# Mutational analysis of a nanobody designed against a Bdellovibrio KH domain-containing protein

The starting design is a 124-residue nanobody modelled against a KH domain-containing protein from Bdellovibrio. It sits along a strand of the target, with CDR2 on the loop leading into that strand and CDR3 farther along, reaching over to a helix. All structures and binding effects described here are predicted by computation, and none has been measured.

Target sequence: MSTKFPVVIKRVLKADSDSLPTEPLTPVRDPQTQDLARKQILEIINFALKKLVSQPEKTEAEIQIGERTTLFVINTIQTDFGRILGSGGKTIGSLRTLVTAMAANQGIRAVVQIANEESYFLNKNHGK

Starting nanobody sequence: QVQLVESGGGLVQAGGSLKVSCAASGRLSSSYRVAWFRQAPGKEREFVSGIWAAGGTEYADSVKGRFTISRDNTKNTVSLQMDSLKPEDTAVYYCAAKELYYPGLFEPSAFQYWGQGTQVTVSS

Predicted structure:
Amino acid sequence: MSTKFPVVIKRVLKADSDSLPTEPLTPVRDPQTQDLARKQILEIINFALKKLVSQPEKTEAEIQIGERTTLFVINTIQTDFGRILGSGGKTIGSLRTLVTAMAANQGIRAVVQIANEESYFLNKNHGK
Amino acid sequence: QVQLVESGGGLVQAGGSLKVSCAASGRLSSSYRVAWFRQAPGKEREFVSGIWAAGGTEYADSVKGRFTISRDNTKNTVSLQMDSLKPEDTAVYYCAAKELYYPGLFEPSAFQYWGQGTQVTVSS
Repeated sequence: MSTKFPVVIKRVLKADSDSLPTEPLTPVRDPQTQDLARKQILEIINFALKKLVSQPEKTEAEIQIGERTTLFVINTIQTDFGRILGSGGKTIGSLRTLVTAMAANQGIRAVVQIANEESYFLNKNHGK
Repeated sequence: QVQLVESGGGLVQAGGSLKVSCAASGRLSSSYRVAWFRQAPGKEREFVSGIWAAGGTEYADSVKGRFTISRDNTKNTVSLQMDSLKPEDTAVYYCAAKELYYPGLFEPSAFQYWGQGTQVTVSS
């Protein structure tokens, strides 16, 4: 495959990266309210993913809760990575913006990533 | 909150077929990833087959083409049809379910709910 993965590299986020929201978060809510919000955001992500991919039956996001950040990890087949990324990364960028805003409204710092995206870039770039 | 009960295990001759089923007390169809694992004596539990919450299926290379996983949302069951059985398939087969709220795909540590297991023995 000769197609490059141009924007995902720029969008690999760390807890301290400049791409995290800089606006004031809503005051921290109780843990139960935050857990409900995470589930609701997950449902929104999964609905969107099903409309973007060629194999929606093998695409779904899950949650990893870190100390300071909730990570929404998208699991999918490698042939659908491009569909989730979109041209110039615009599709994943729009999804990240929406998720960040929804999570911040509930006092949650959220990040969206595609599982194994580093392996995808290595395979695309190295040729073997 | 989900309880899982396996059934359908037994003794079968090599080359034969067997179907194991997993009945759930809670709804599995849209909220849970479900998988079958197996454990032979003295070995680690290994992935056999699974269903994504969204409905897609996965198979370990060792069973691909011989085993078929299916889900019946009306009966709230997940079944594993095992054809062309080999002595190496002898194991306790476990049904497991996980919520998408926890990390992991099909590794055993990702699953929160487990059945008691059902013995499958394939004689040569």

Residues are numbered sequentially along each chain, not by an antibody convention. The target strand presents two acidic side chains, E60 and E62. Binder R33 in CDR1 forms salt bridges with both, and binder K98 in CDR3 pairs with the latter. In CDR2, W52 lies against target K58, T59, E60 and N75, while the nearby binder backbone hydrogen bonds to target E57, K58 and E60. In CDR3, L100 pairs its backbone with that of target I63, and Y101 reaches target K39 in the helix. Each mutant is made from, and compared with, the current lead, which is initially this design.

1. A53P in CDR2 is combined with L100V in CDR3. Binder A53 hydrogen bonds through its backbone to target E60, and binder L100 rests on that glutamate while pairing with target I63. The mutant is inferior by the score and cannot be placed reliably on the target. Proline lacks a backbone amide hydrogen and valine is shorter than leucine, so either mutation could disturb the contacts around target E60.

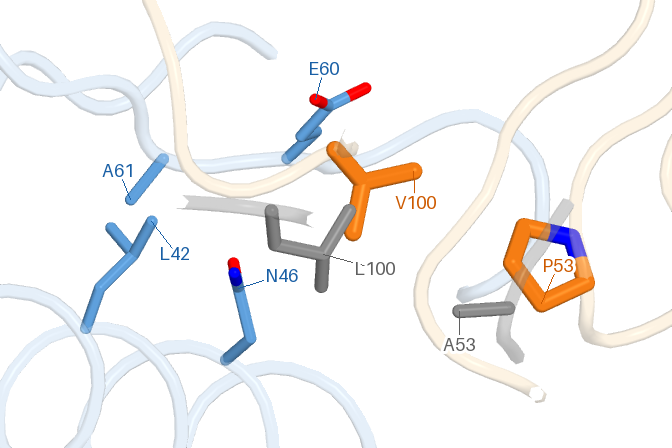
Binder A53P and L100V near target L42, N46, E60 and A61, with old side chains gray, new ones orange and target residues blue. Each close-up shows one of several predicted models, with close polar atoms joined by dashes; a bond that most other predictions lack is treated as absent in the text.

2. R33H and Y101H put histidine into CDR1 and CDR3. Binder R33 bridges target E60 and E62, while binder Y101 lies against target K39 and I63. Predicted affinity is lower, and no dependable binding mode emerges. A short, mostly uncharged histidine is unlikely to replace the arginine's salt bridges, although losing the larger tyrosine ring may also contribute.

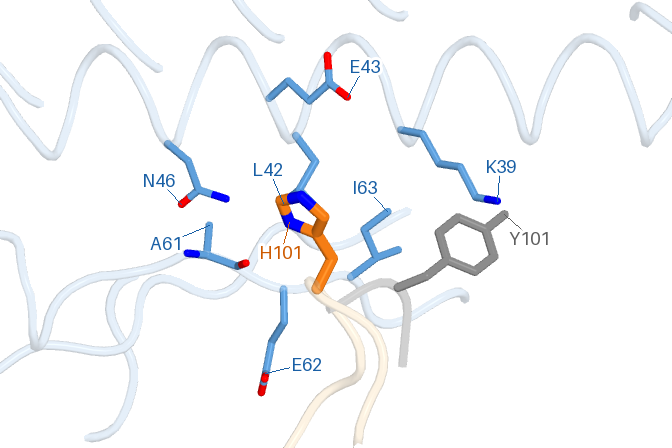
Binder Y101H, overlaid on the earlier pose, near target K39, L42 and I63.

3. A54G removes the methyl group from a CDR2 residue that touches target E57 and hydrogen bonds through its backbone to target E60. The mutation is predicted to weaken binding. The mutant's placement is uncertain, but glycine plausibly gives up a small packing contact and loosens a loop that binds largely through its backbone.

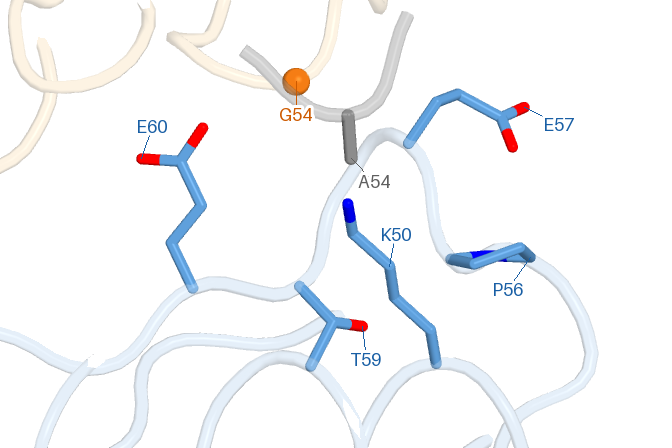
Binder A54G beside target P56, E57, T59 and E60.

4. E58Q replaces the binder glutamate that forms a salt bridge with target K58 by an amide of similar size. This is predicted to be deleterious. No trustworthy pose is obtained, but because the shape changes so little, loss of the negative charge facing the lysine is the likeliest cause.

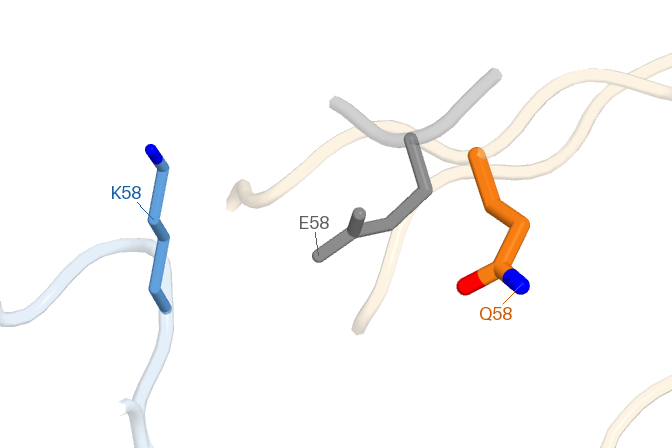
Binder E58Q and target K58.

5. A54S adds a hydroxyl to the binder alanine beside target E57 and E60, and Y102L replaces a CDR3 tyrosine that only grazes target E62 and I63. Together they lower predicted affinity. The modelled complex is too uncertain to supply new contacts, and this mutant alone cannot show which mutation is responsible.

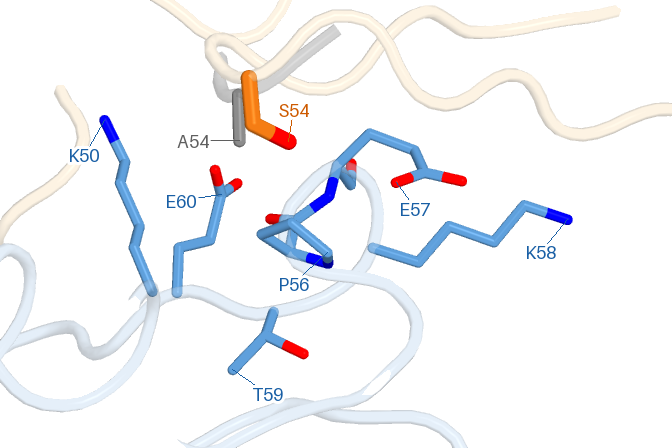
Binder A54S, overlaid on the earlier pose, near target E57, K58 and E60.

6. L100W substitutes a large indole for the binder leucine that lies on target E60 and shares a backbone hydrogen bond with target I63. By the score, the mutant is inferior. Its position on the target is unresolved, and one reasonable inference is that tryptophan is hard to accommodate where the two backbones must approach closely.

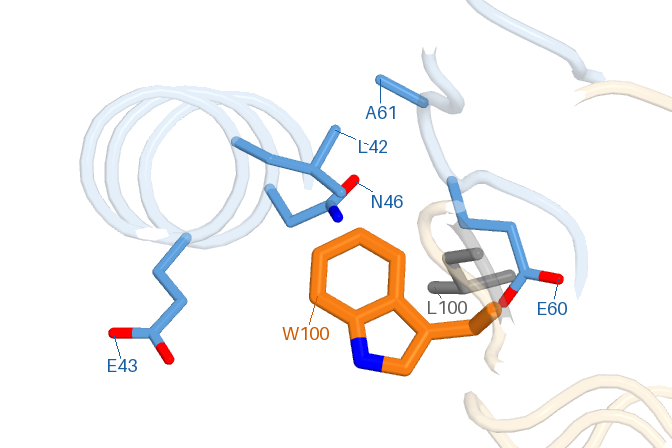
Binder L100W, overlaid on the earlier pose, near target L42, N46 and E60.

7. A54S is now made alone, at the binder alanine that contacts target E57 and E60. It is predicted to weaken binding, and the nanobody finds no well-defined orientation. Serine is therefore unfavorable in the starting background even without Y102L, although there are no reliable contacts to explain why.

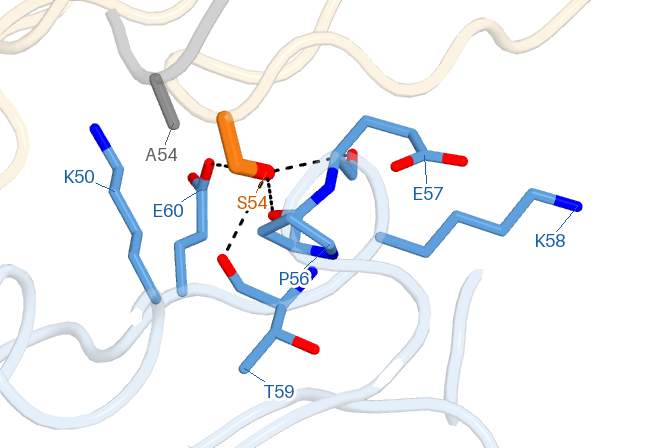
Binder A54S beside target K50 and the stretch from P56 to E60.

8. G55R places a long, positively charged side chain on a CDR2 glycine that only brushes target E57. Predicted affinity is lower. With no credible pose, there is no evidence of a new salt bridge to that glutamate. The CDR2 turn may need a backbone conformation that favors glycine, or it may lack room for arginine.

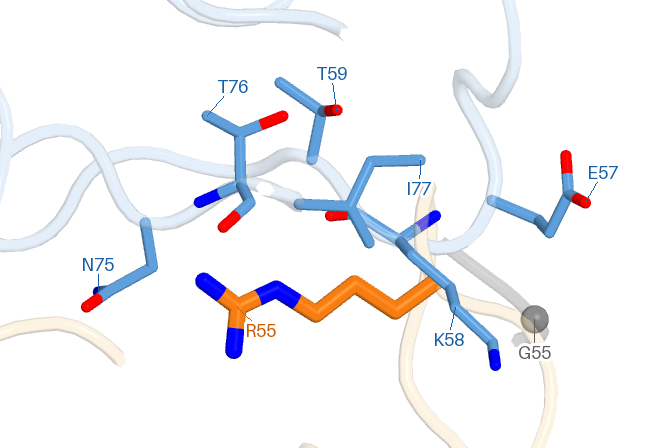
Binder G55R, overlaid on the earlier pose, near target E57, K58, N75 and T76.

9. G55Y and L100F introduce aromatic rings at the binder glycine bordering target E57 and the binder leucine contacting target E60 and I63. The pair is predicted to be deleterious, and the binding mode is left in doubt. The result agrees with G55R and L100W in suggesting little tolerance for bulk, but the two effects cannot be separated.

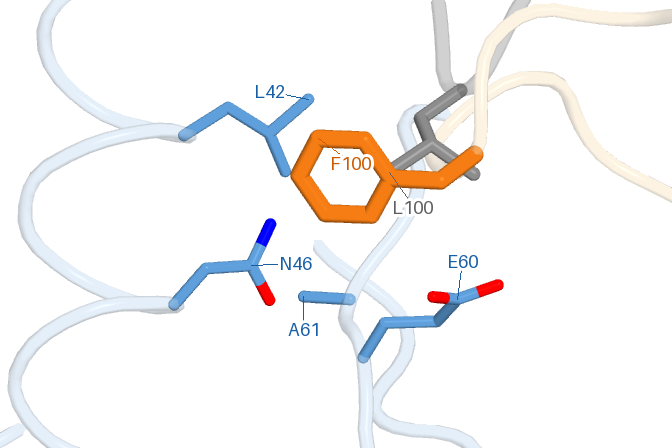
Binder L100F, overlaid on the earlier pose, near target L42, N46, E60 and A61.

10. E99N exchanges a CDR3 glutamate, which has no persistent contact with the target, for a shorter, neutral residue. The mutation is predicted to strengthen binding, and the mutant becomes the current lead. Binder N99 makes no lasting contact either, so direct interactions do not explain the gain. Removing a negative charge may ease repulsion from the acidic target strand, or asparagine may favor a suitable CDR3 conformation.

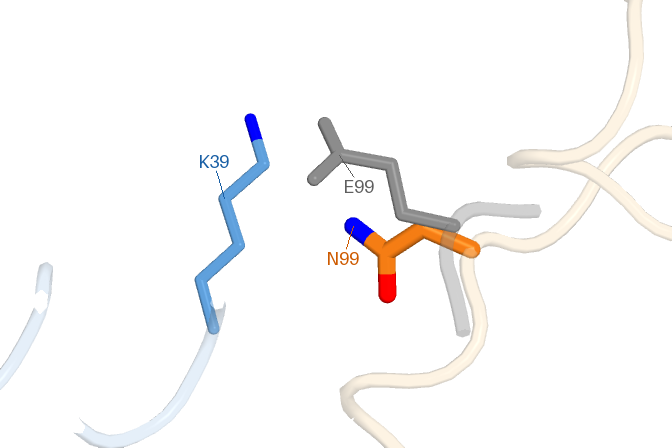
Binder E99N shown with target K39.

11. P103A replaces a CDR3 proline that rests against target Q64. Predicted affinity is higher, and the mutation joins E99N in the current lead. Binder A103 still touches target Q64, and it adds packing against target E62 and a hydrogen bond between its backbone and that of target I63. Removing the proline ring frees an amide hydrogen and relaxes the chain, which probably helps CDR3 pair with the target strand.

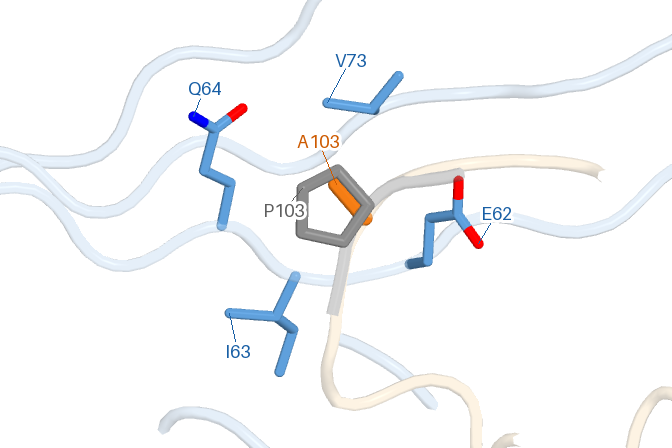
Binder P103A beside target E62, I63, Q64 and V73.

12. W52Y and G55W are made together in CDR2. In the current lead, W52 spreads across target K58, T59, E60, N75 and T76, whereas G55 has only a glancing contact with target E57. The mutant is far inferior by the score and has no reliable pose. Tyrosine may cover this broad patch less well, and tryptophan may strain the turn at binder position 55. Neither mutation is tested alone, so the large loss cannot be assigned to one.

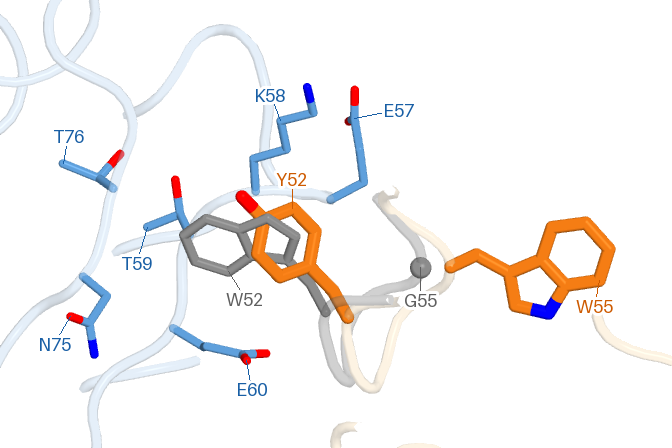
Binder W52Y and G55W, overlaid on the earlier pose, near target E57 to E60, N75 and T76.

13. A54S is paired with E58D. Binder A54 touches target E57 and bonds through its backbone to target E60, while binder E58 forms the salt bridge with target K58. The combination is predicted to be beneficial, and both mutations are carried forward. Binder S54 keeps the alanine's contacts and adds hydrogen bonds to target E60 and the backbone of target E57, while the shorter D58 preserves the salt bridge. The new bonds may contribute, but A54S alone is unfavorable in the starting design. Any benefit from serine thus appears to depend on context, supplied perhaps by E58D or by the earlier CDR3 mutations.

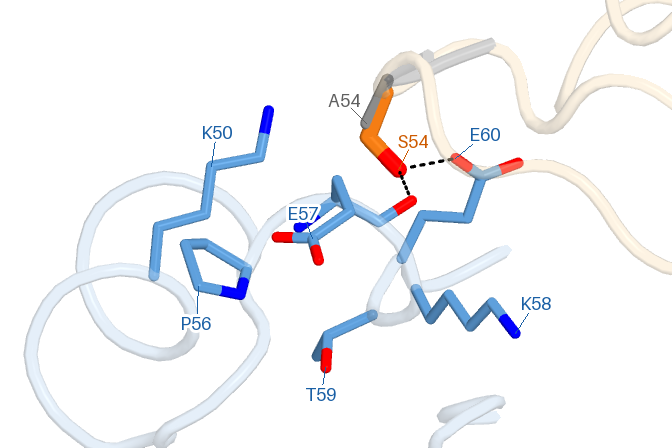
Binder A54S, with the old binder overlaid on the new pose, near target E57, K58 and E60.

14. S54G removes the binder serine that hydrogen bonds to target E57 and E60, and E107S neutralizes a CDR3 residue with no stable target contact. Predicted affinity is lower, so the current lead is unchanged. Binder G54 retains only the backbone bond to target E60, and binder S107 makes no consistent contact, although binder L105 gains a backbone hydrogen bond to target E62. Loss of the serine's interactions is the likelier cause, in keeping with A54G, but an effect of E107S is not excluded.

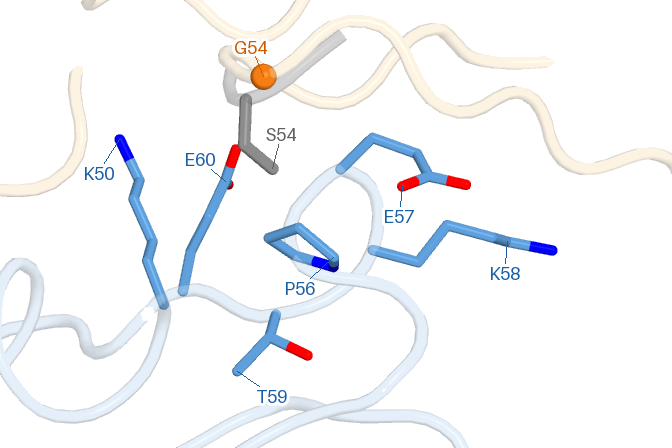
Binder S54G beside target P56, E57, T59 and E60.

15. S31T adds a methyl group to a CDR1 serine that does not steadily engage the target. The mutation is predicted to be neutral and is not retained. Binder T31 likewise makes no sustained contact, so this conservative exchange probably leaves the interface much as it is.

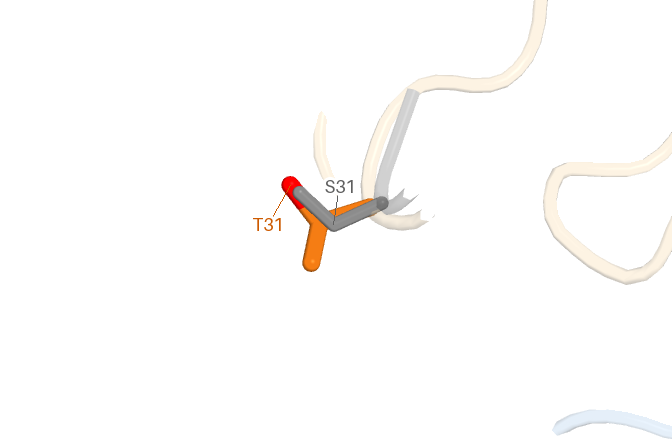
Binder S31T, with no target residue close enough to be drawn.

16. A103R introduces a long, basic side chain where the binder alanine touches target E62 and Q64 and pairs with the backbone of target I63. The mutant is superior by the score and becomes the current lead. Binder R103 hydrogen bonds to target Q64 and lies against both Q64 and V73. It no longer shows the alanine's contacts with target E62 and I63, although binder Y102 pairs with the I63 backbone in this model. Arginine forms no salt bridge here, so its reach and hydrogen bonding are the more evident explanation for the gain.

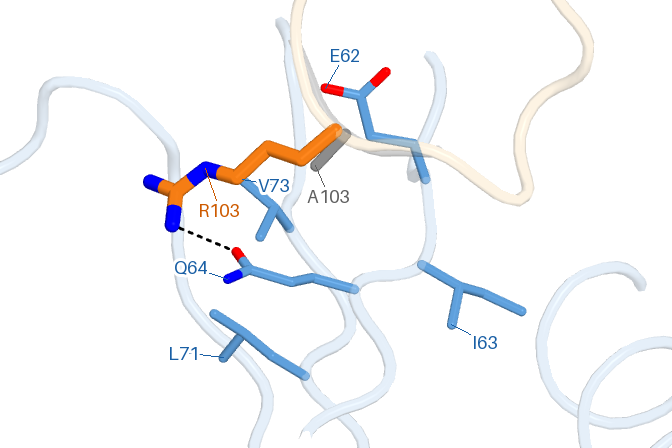
Binder A103R beside target E62, I63, Q64, L71 and V73.

The best design overall is mutant 16, which carries A54S, E58D, E99N and P103R relative to the start. It is far superior to the starting design by the score, and its interface is predicted with moderate confidence.

Final nanobody sequence: QVQLVESGGGLVQAGGSLKVSCAASGRLSSSYRVAWFRQAPGKEREFVSGIWASGGTDYADSVKGRFTISRDNTKNTVSLQMDSLKPEDTAVYYCAAKNLYYRGLFEPSAFQYWGQGTQVTVSS

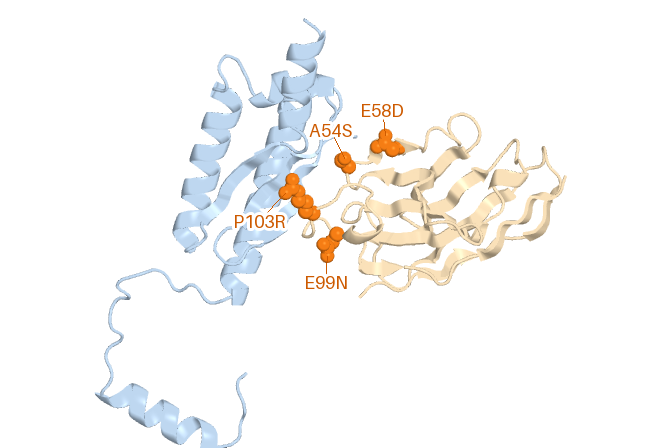
The whole final complex, with the target pale blue, the binder pale orange and the side chains that differ from the start as orange spheres.

The predictions favor a binder that follows the target from E57 to Q64 with backbone hydrogen bonds and matches the charges along the way. In the final model, basic side chains at binder positions 33 and 98 meet the strand's glutamates, and an acidic one at position 58 meets target K58. Binder W52, L100, Y101 and L105 provide aromatic and aliphatic packing, while the backbones of L100 and Y102 pair with target I63. At binder position 103, alanine is preferred to proline, and arginine, which reaches target V73, is preferred to alanine. Asparagine is favored over glutamate at binder position 99 despite making no steady contact. Serine at position 54 is favored only as tested alongside D58 and the altered CDR3.

The predictions argue against glycine at binder position 54, loss of the negative charge at 58, large side chains at 55 and aromatic replacements for L100. Histidine at binder positions 33 and 101, tyrosine at 52, proline at 53, valine at 100, leucine at 102 and serine at 107 also warrant caution, although each appears only in a double mutant and its individual effect is unknown.